Client: My target is small ubiquitin-related modifier: MGDDDSAVNNNGSSPVNNQGEHIQVKVRSPDGAEVFFKIKRKTKLEKLMEVYCNRLGQSMEAVRFLYDGDRIHGDNTPEQLGIEDGDVIDAMVQQTGGSF

My starting nanobody, numbered sequentially along the chain, is: QVQLQESGGGLVQAGGSLRLSCTTSGFTSNRYNGSWFRQAPGEEREFVGAIDWDGSLMYYADSVKGRFTISRDNAKNTFYLQMNSLKTEDTAVYYCAATTNKGRMSGSEESYDYWGQGTQVTVSS

Consultant: All structures and binding outcomes here are computed predictions, not measurements.

Client: Binder M58, in CDR2, rests against target H22 and K38 and shares a backbone hydrogen bond with K38. In which direction does M58N push binding?

Consultant: Sharply downward, in the prediction. No reliable bound arrangement emerges. Asparagine is shorter and polar, so it probably cannot replace methionine's packing against the histidine ring and the lysine's hydrocarbon stem.

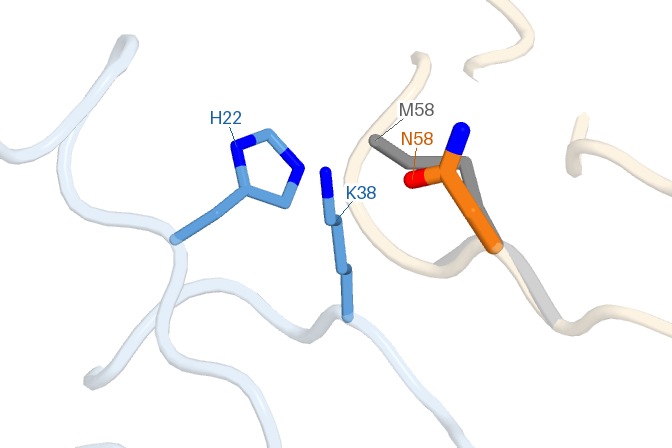
M58N is overlaid on the earlier pose, with the old side chain gray, the new one orange, and target H22 and K38 blue. Dashes in these pictures mark polar contacts in a single prediction; the description keeps to bonds found in a majority of the models.

Client: Real talk, is M58T, at that same contact with target H22 and K38, bad news for binding?

Consultant: Yes, predicted binding suffers badly, and the binder's placement becomes uncertain. Threonine generally suits strand-like backbones, which suggests that the missing ingredient is methionine's flexible, nonpolar reach.

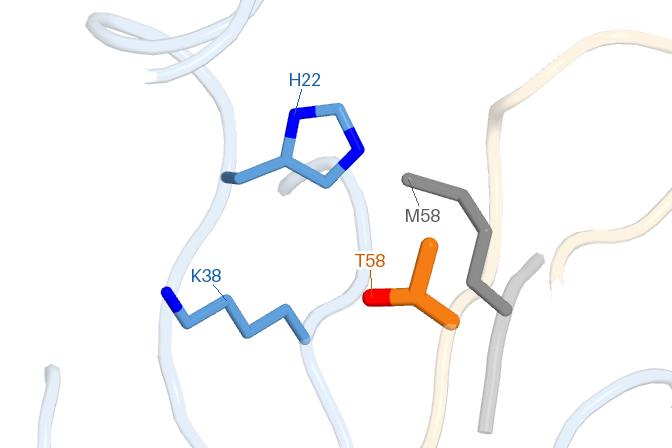
M58T is shown with target H22 and K38.

Client: Binder S56, in CDR2, pairs backbones with target K40, touches K40 and T43, and hydrogen-bonds to K47. Is S56M predicted to bind less well than the current lead?

Consultant: Yes, much weaker binding is predicted, with no dependable structure. Methionine lacks serine's hydroxyl and may be too large for this polar spot.

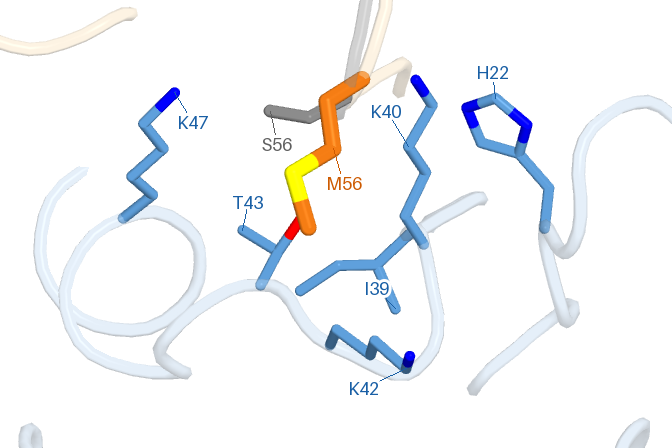
S56M is overlaid on the earlier pose with target H22, I39, K40, K42, T43 and K47.

Client: In CDR2, L57 nestles among target F37, I39, K47, L48 and V51, while Y59 meets target V35, F37 and V51. What happens when the binder carries L57W+Y59W?

Consultant: Binding is predicted to deteriorate severely, leaving no trustworthy contacts to inspect. The larger rings may overcrowd this mostly hydrophobic patch, but this design cannot separate the two mutations.

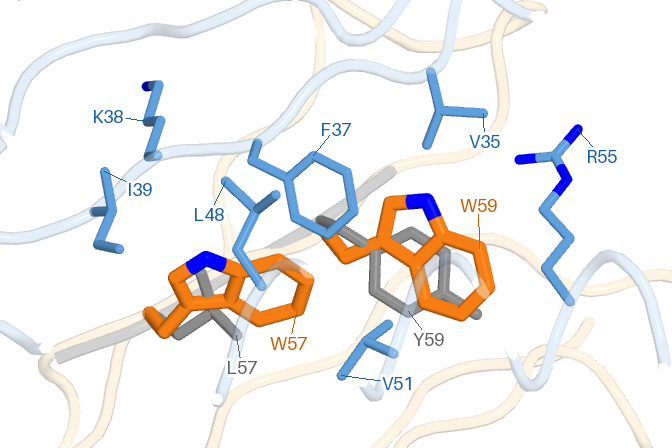
L57W+Y59W is overlaid on the earlier pose with target V35, F37, K38, I39, L48, V51 and R55.

Client: Is L57R, replacing the leucine in that patch, something I'd regret ordering?

Consultant: Probably; modelled binding gets far worse, and the complex is poorly defined. Burying a charge among hydrophobic side chains, close to positive target K47, is likely to be costly.

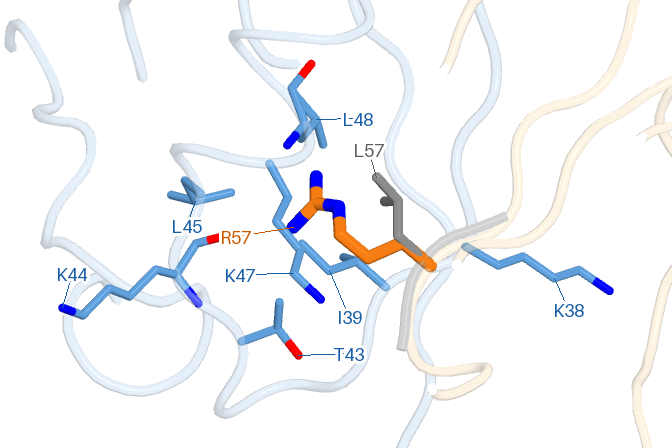
L57R is overlaid on the earlier pose with target K38, I39, T43, K44, L45, K47 and L48.

Client: Binder M105, in CDR3, leans on target V51. Which way does M105P move binding?

Consultant: Steeply downward, by prediction, with no convincing docking. Proline removes the long side chain and restricts the backbone, so lost packing or a distorted loop could be responsible.

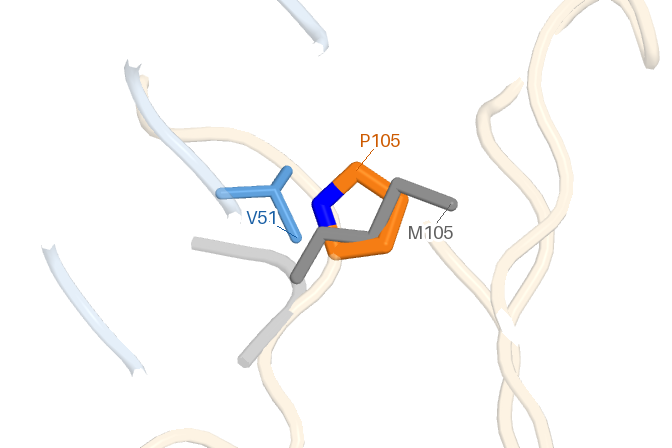
M105P is overlaid on the earlier pose with target V51.

Client: Binder G55, in CDR2, hydrogen-bonds through its backbone to target H22. Is G55S bad news?

Consultant: No, the predicted news is neutral. The H22 bond survives, plausibly because it needs no particular side chain. Binder Y59 loses target V35, and binder Y60 loses its backbone bond to target F36, without evident cost. The starting design remains the current lead.

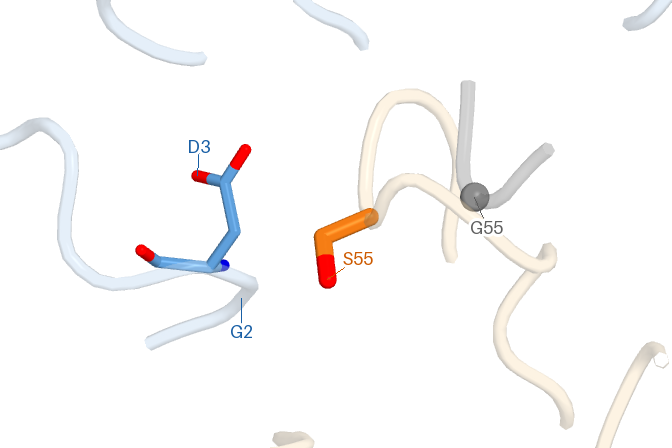
G55S is shown with target G2 and D3.

Client: G55E+Y59W changes the glycine bonded to target H22 and the tyrosine against target V35, F37 and V51. Is weaker binding predicted?

Consultant: No, better binding is expected, and this becomes the current lead. E55 keeps the backbone bond, while W59 keeps the tyrosine's partners and adds target R55. Hydrogen bonds from binder S56 to target K47 and binder Y60 to target F36 drop out. The broader ring may cover the surface better, though this pair alone cannot assign credit. It also casts suspicion on L57W in the earlier double tryptophan design.

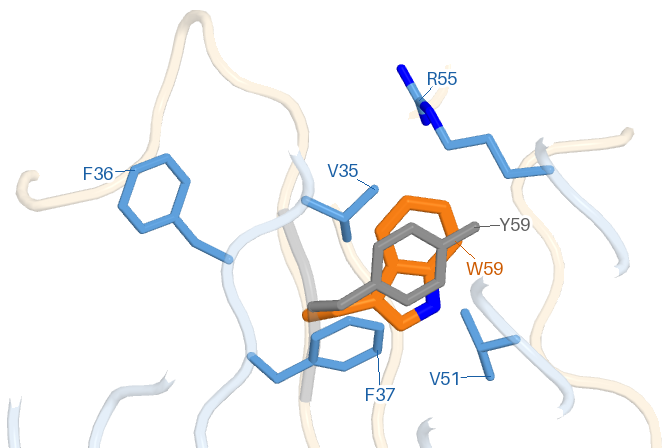
Y59W is shown with target V35, F36, F37, V51 and R55.

Client: Binder R104, in CDR3, has no consistent contact with the target. What happens to binding with R104F?

Consultant: It is predicted to improve, so R104F joins G55E+Y59W in the current lead. F104 has no lasting contact either, although binder S56 regains its hydrogen bond to target K47. Direct contacts don't explain the gain; removing a positive charge near a lysine-rich surface might help.

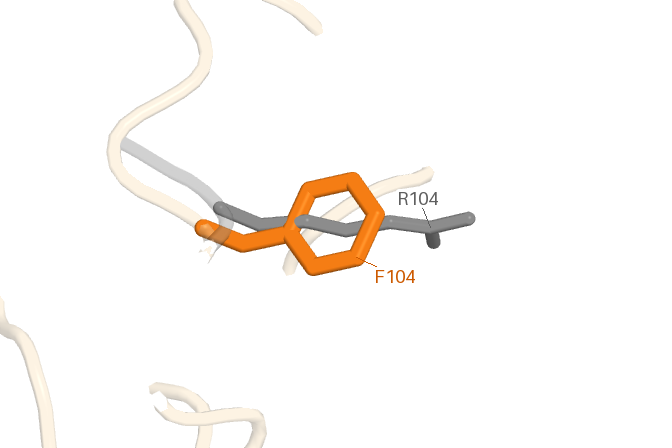
R104F is shown with no target residue close enough to draw.

Client: Binder S56 now engages target K40, T43 and K47, and W59 covers target V35, F37, V51 and R55. Would I regret ordering S56G+W59R?

Consultant: Probably; computed binding falls a long way, with no clear binding mode. Glycine may loosen the paired backbone, and arginine brings positive charge toward target R55. Either or both could be at fault.

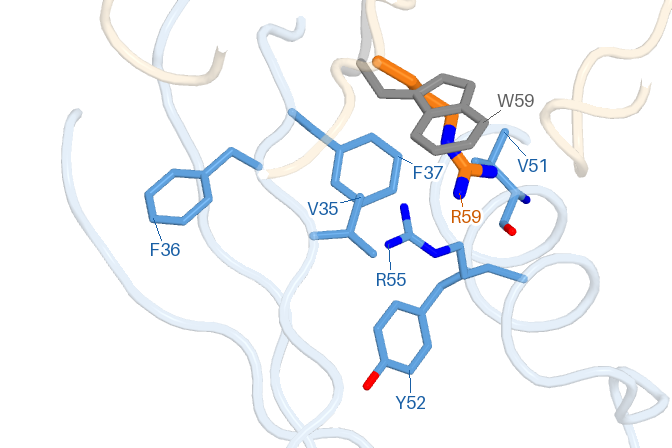
W59R is overlaid on the earlier pose with target V35, F36, F37, V51, Y52 and R55.

Client: M58Y+W59Q replaces that same tryptophan and the methionine against target H22 and K38. In which direction does it push binding?

Consultant: Far downward, according to the prediction, and the new contacts are uncertain. A rigid tyrosine may fit poorly where methionine bends, while glutamine gives up aromatic surface. Their effects cannot be separated here.

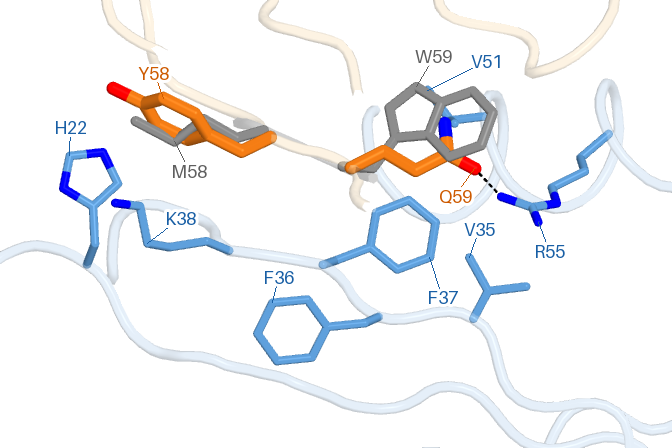
M58Y+W59Q is shown with target H22, V35, F36, F37, K38, V51 and R55.

Client: S56I+W59Y alters the serine bonded to target K40 and K47 and the ring over target F37 and its neighbours. Frankly, is that bad news?

Consultant: Yes, predicted binding suffers greatly, and no settled complex appears. Tyrosine is tolerated in the starting design, so the branched isoleucine is the likelier cause, though the pair doesn't establish that.

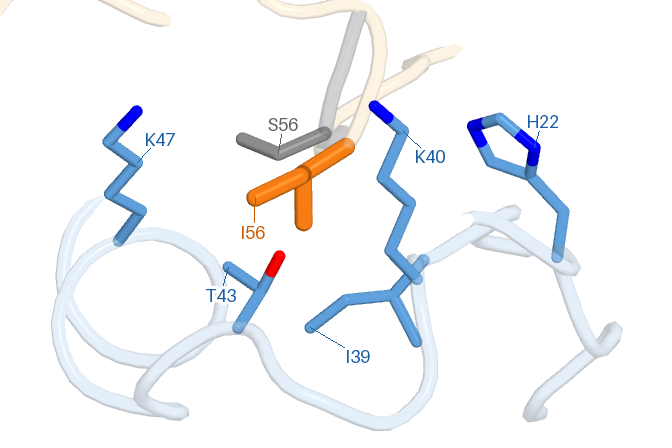
S56I is overlaid on the earlier pose with target H22, I39, K40, T43 and K47.

Client: Would W59Y alone, shrinking the ring against target V35, F37, V51 and R55, be expected to bind less well than the current lead?

Consultant: Yes, weaker binding is predicted. Tyrosine still contacts V35, F37 and V51, but hydrogen-bonds to R55 instead of packing against it. Tryptophan's broad face seems worth more than that bond, which supports a contribution from Y59W to the earlier gain.

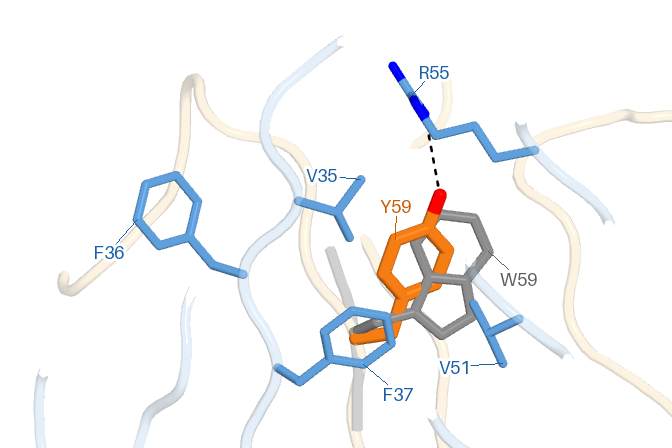
W59Y is shown with target V35, F36, F37, V51 and R55.

Client: Binder L57 currently sits against target F37, I39, K47 and L48. What happens with L57G?

Consultant: Modelled binding deteriorates drastically, and the binder cannot be placed reliably. Glycine presumably leaves the hydrophobic patch unfilled. Together with L57R, this suggests a need for nonpolar bulk.

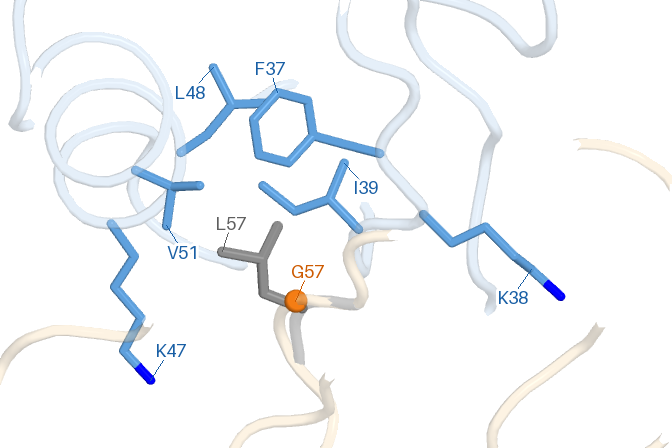
L57G is overlaid on the earlier pose with target F37, K38, I39, K47, L48 and V51.

Client: Binder G103, in CDR3, only grazes target E50. Is G103S an order I'd regret?

Consultant: Not really; predicted binding is about unchanged, and the mutation is not carried forward. Serine stays just as peripheral. Target K47 loses its salt bridge with binder D54 and its hydrogen bond with binder S56, so those links seem dispensable here.

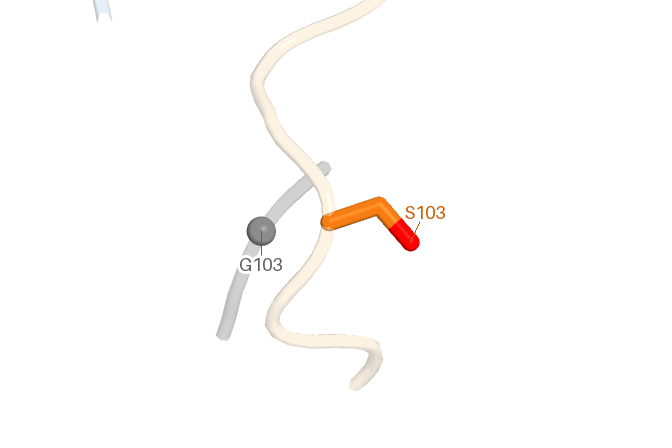
G103S is shown with no target residue close enough to draw.

Client: Back to the serine beside target K40, T43 and K47: where does S56I alone push binding?

Consultant: Strongly downward in the prediction, with no credible bound structure. So isoleucine is damaging even with W59 retained. Its branching may crowd the backbone pairing with target K40.

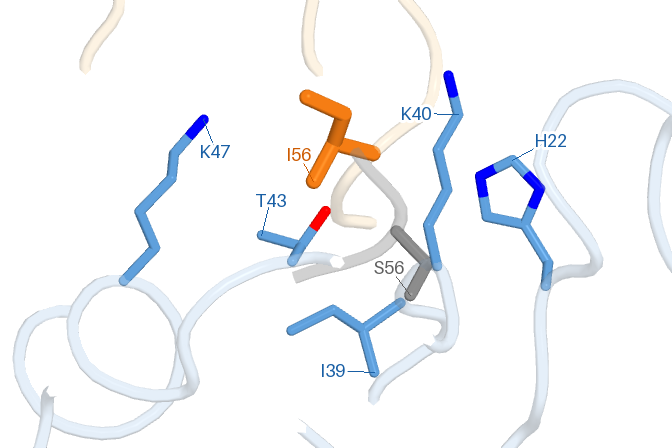
S56I is shown with target H22, I39, K40, T43 and K47.

Client: And is S56M, among those same neighbours, bad news for the current lead?

Consultant: Yes, expected binding suffers heavily, as in the starting design, and the geometry is again unresolved. Branched and unbranched replacements both fare poorly. Since other designs tolerate losing the hydrogen bond to target K47, size may matter more than that bond.

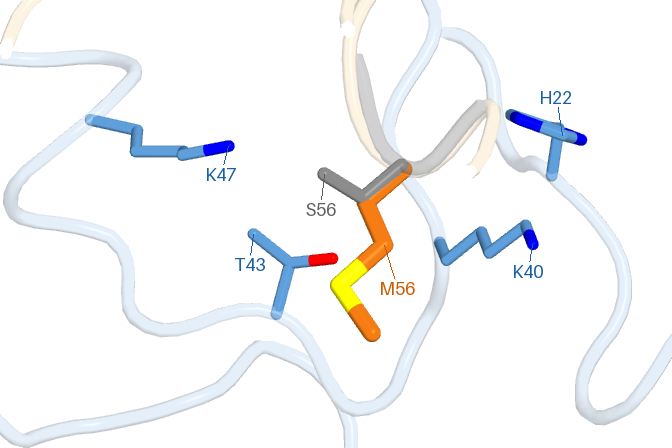
S56M is shown with target H22, K40, T43 and K47.

Client: Binder S106, in CDR3, just brushes target N54. Is weaker binding expected from S106F?

Consultant: No, far better binding is predicted, making this the current lead. F106 lies against target V35, V51 and R55, and its backbone hydrogen-bonds to target N54. Binder F104 gains contact with target K47 and V51, and binder M105 with target N54, while binder W59 gives up target V35 and R55. The new ring probably anchors CDR3, letting its neighbours engage the target's helix.

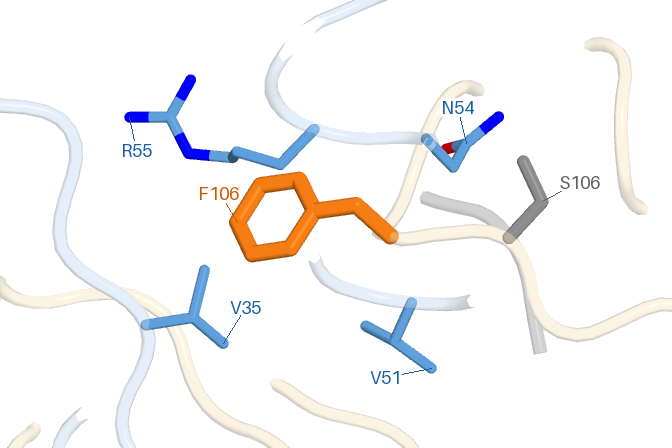
S106F is shown with target V35, V51, N54 and R55.

Client: Which design comes out best overall?

Consultant: G55E+Y59W+R104F+S106F, which is predicted to bind far better than the start: QVQLQESGGGLVQAGGSLRLSCTTSGFTSNRYNGSWFRQAPGEEREFVGAIDWDESLMWYADSVKGRFTISRDNAKNTFYLQMNSLKTEDTAVYYCAATTNKGFMFGSEESYDYWGQGTQVTVSS

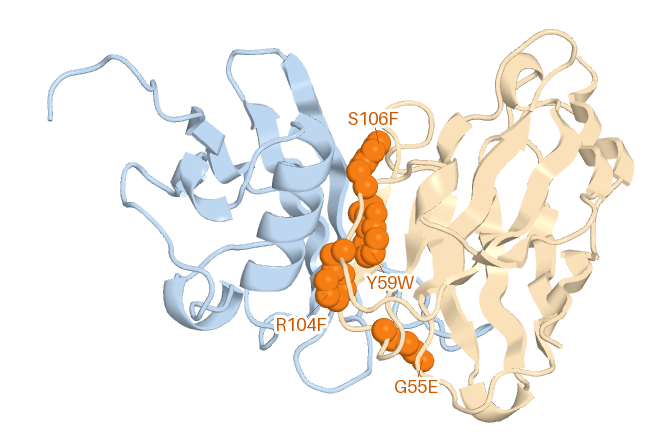
The final complex shows the target in pale blue, the binder in pale orange, and side chains that differ from the start as orange spheres.

Client: So what does this target want from a binder?

Consultant: The predictions favor backbone pairing along a target strand, plus hydrophobic packing between that strand and the helix. Binder S56, M58 and Y60 pair with target K40, K38 and F36, respectively. The preferred side chains are a small serine at 56, a medium-sized nonpolar leucine at 57, a flexible methionine at 58 and a broad tryptophan at 59. Binder D52 and D54 form salt bridges with target K47. Binder position 55 is permissive, and glutamate's own contribution there is unknown.

In CDR3, the predictions favor phenylalanine at 104 and especially at 106, where it reaches target V35, V51 and R55. They argue against bulky hydrophobic residues at binder position 56, arginine or glycine at 57, short polar residues at 58 and proline at 105. Tryptophan at 57 and nonaromatic residues at 59 also look risky, though that evidence comes only from paired mutations.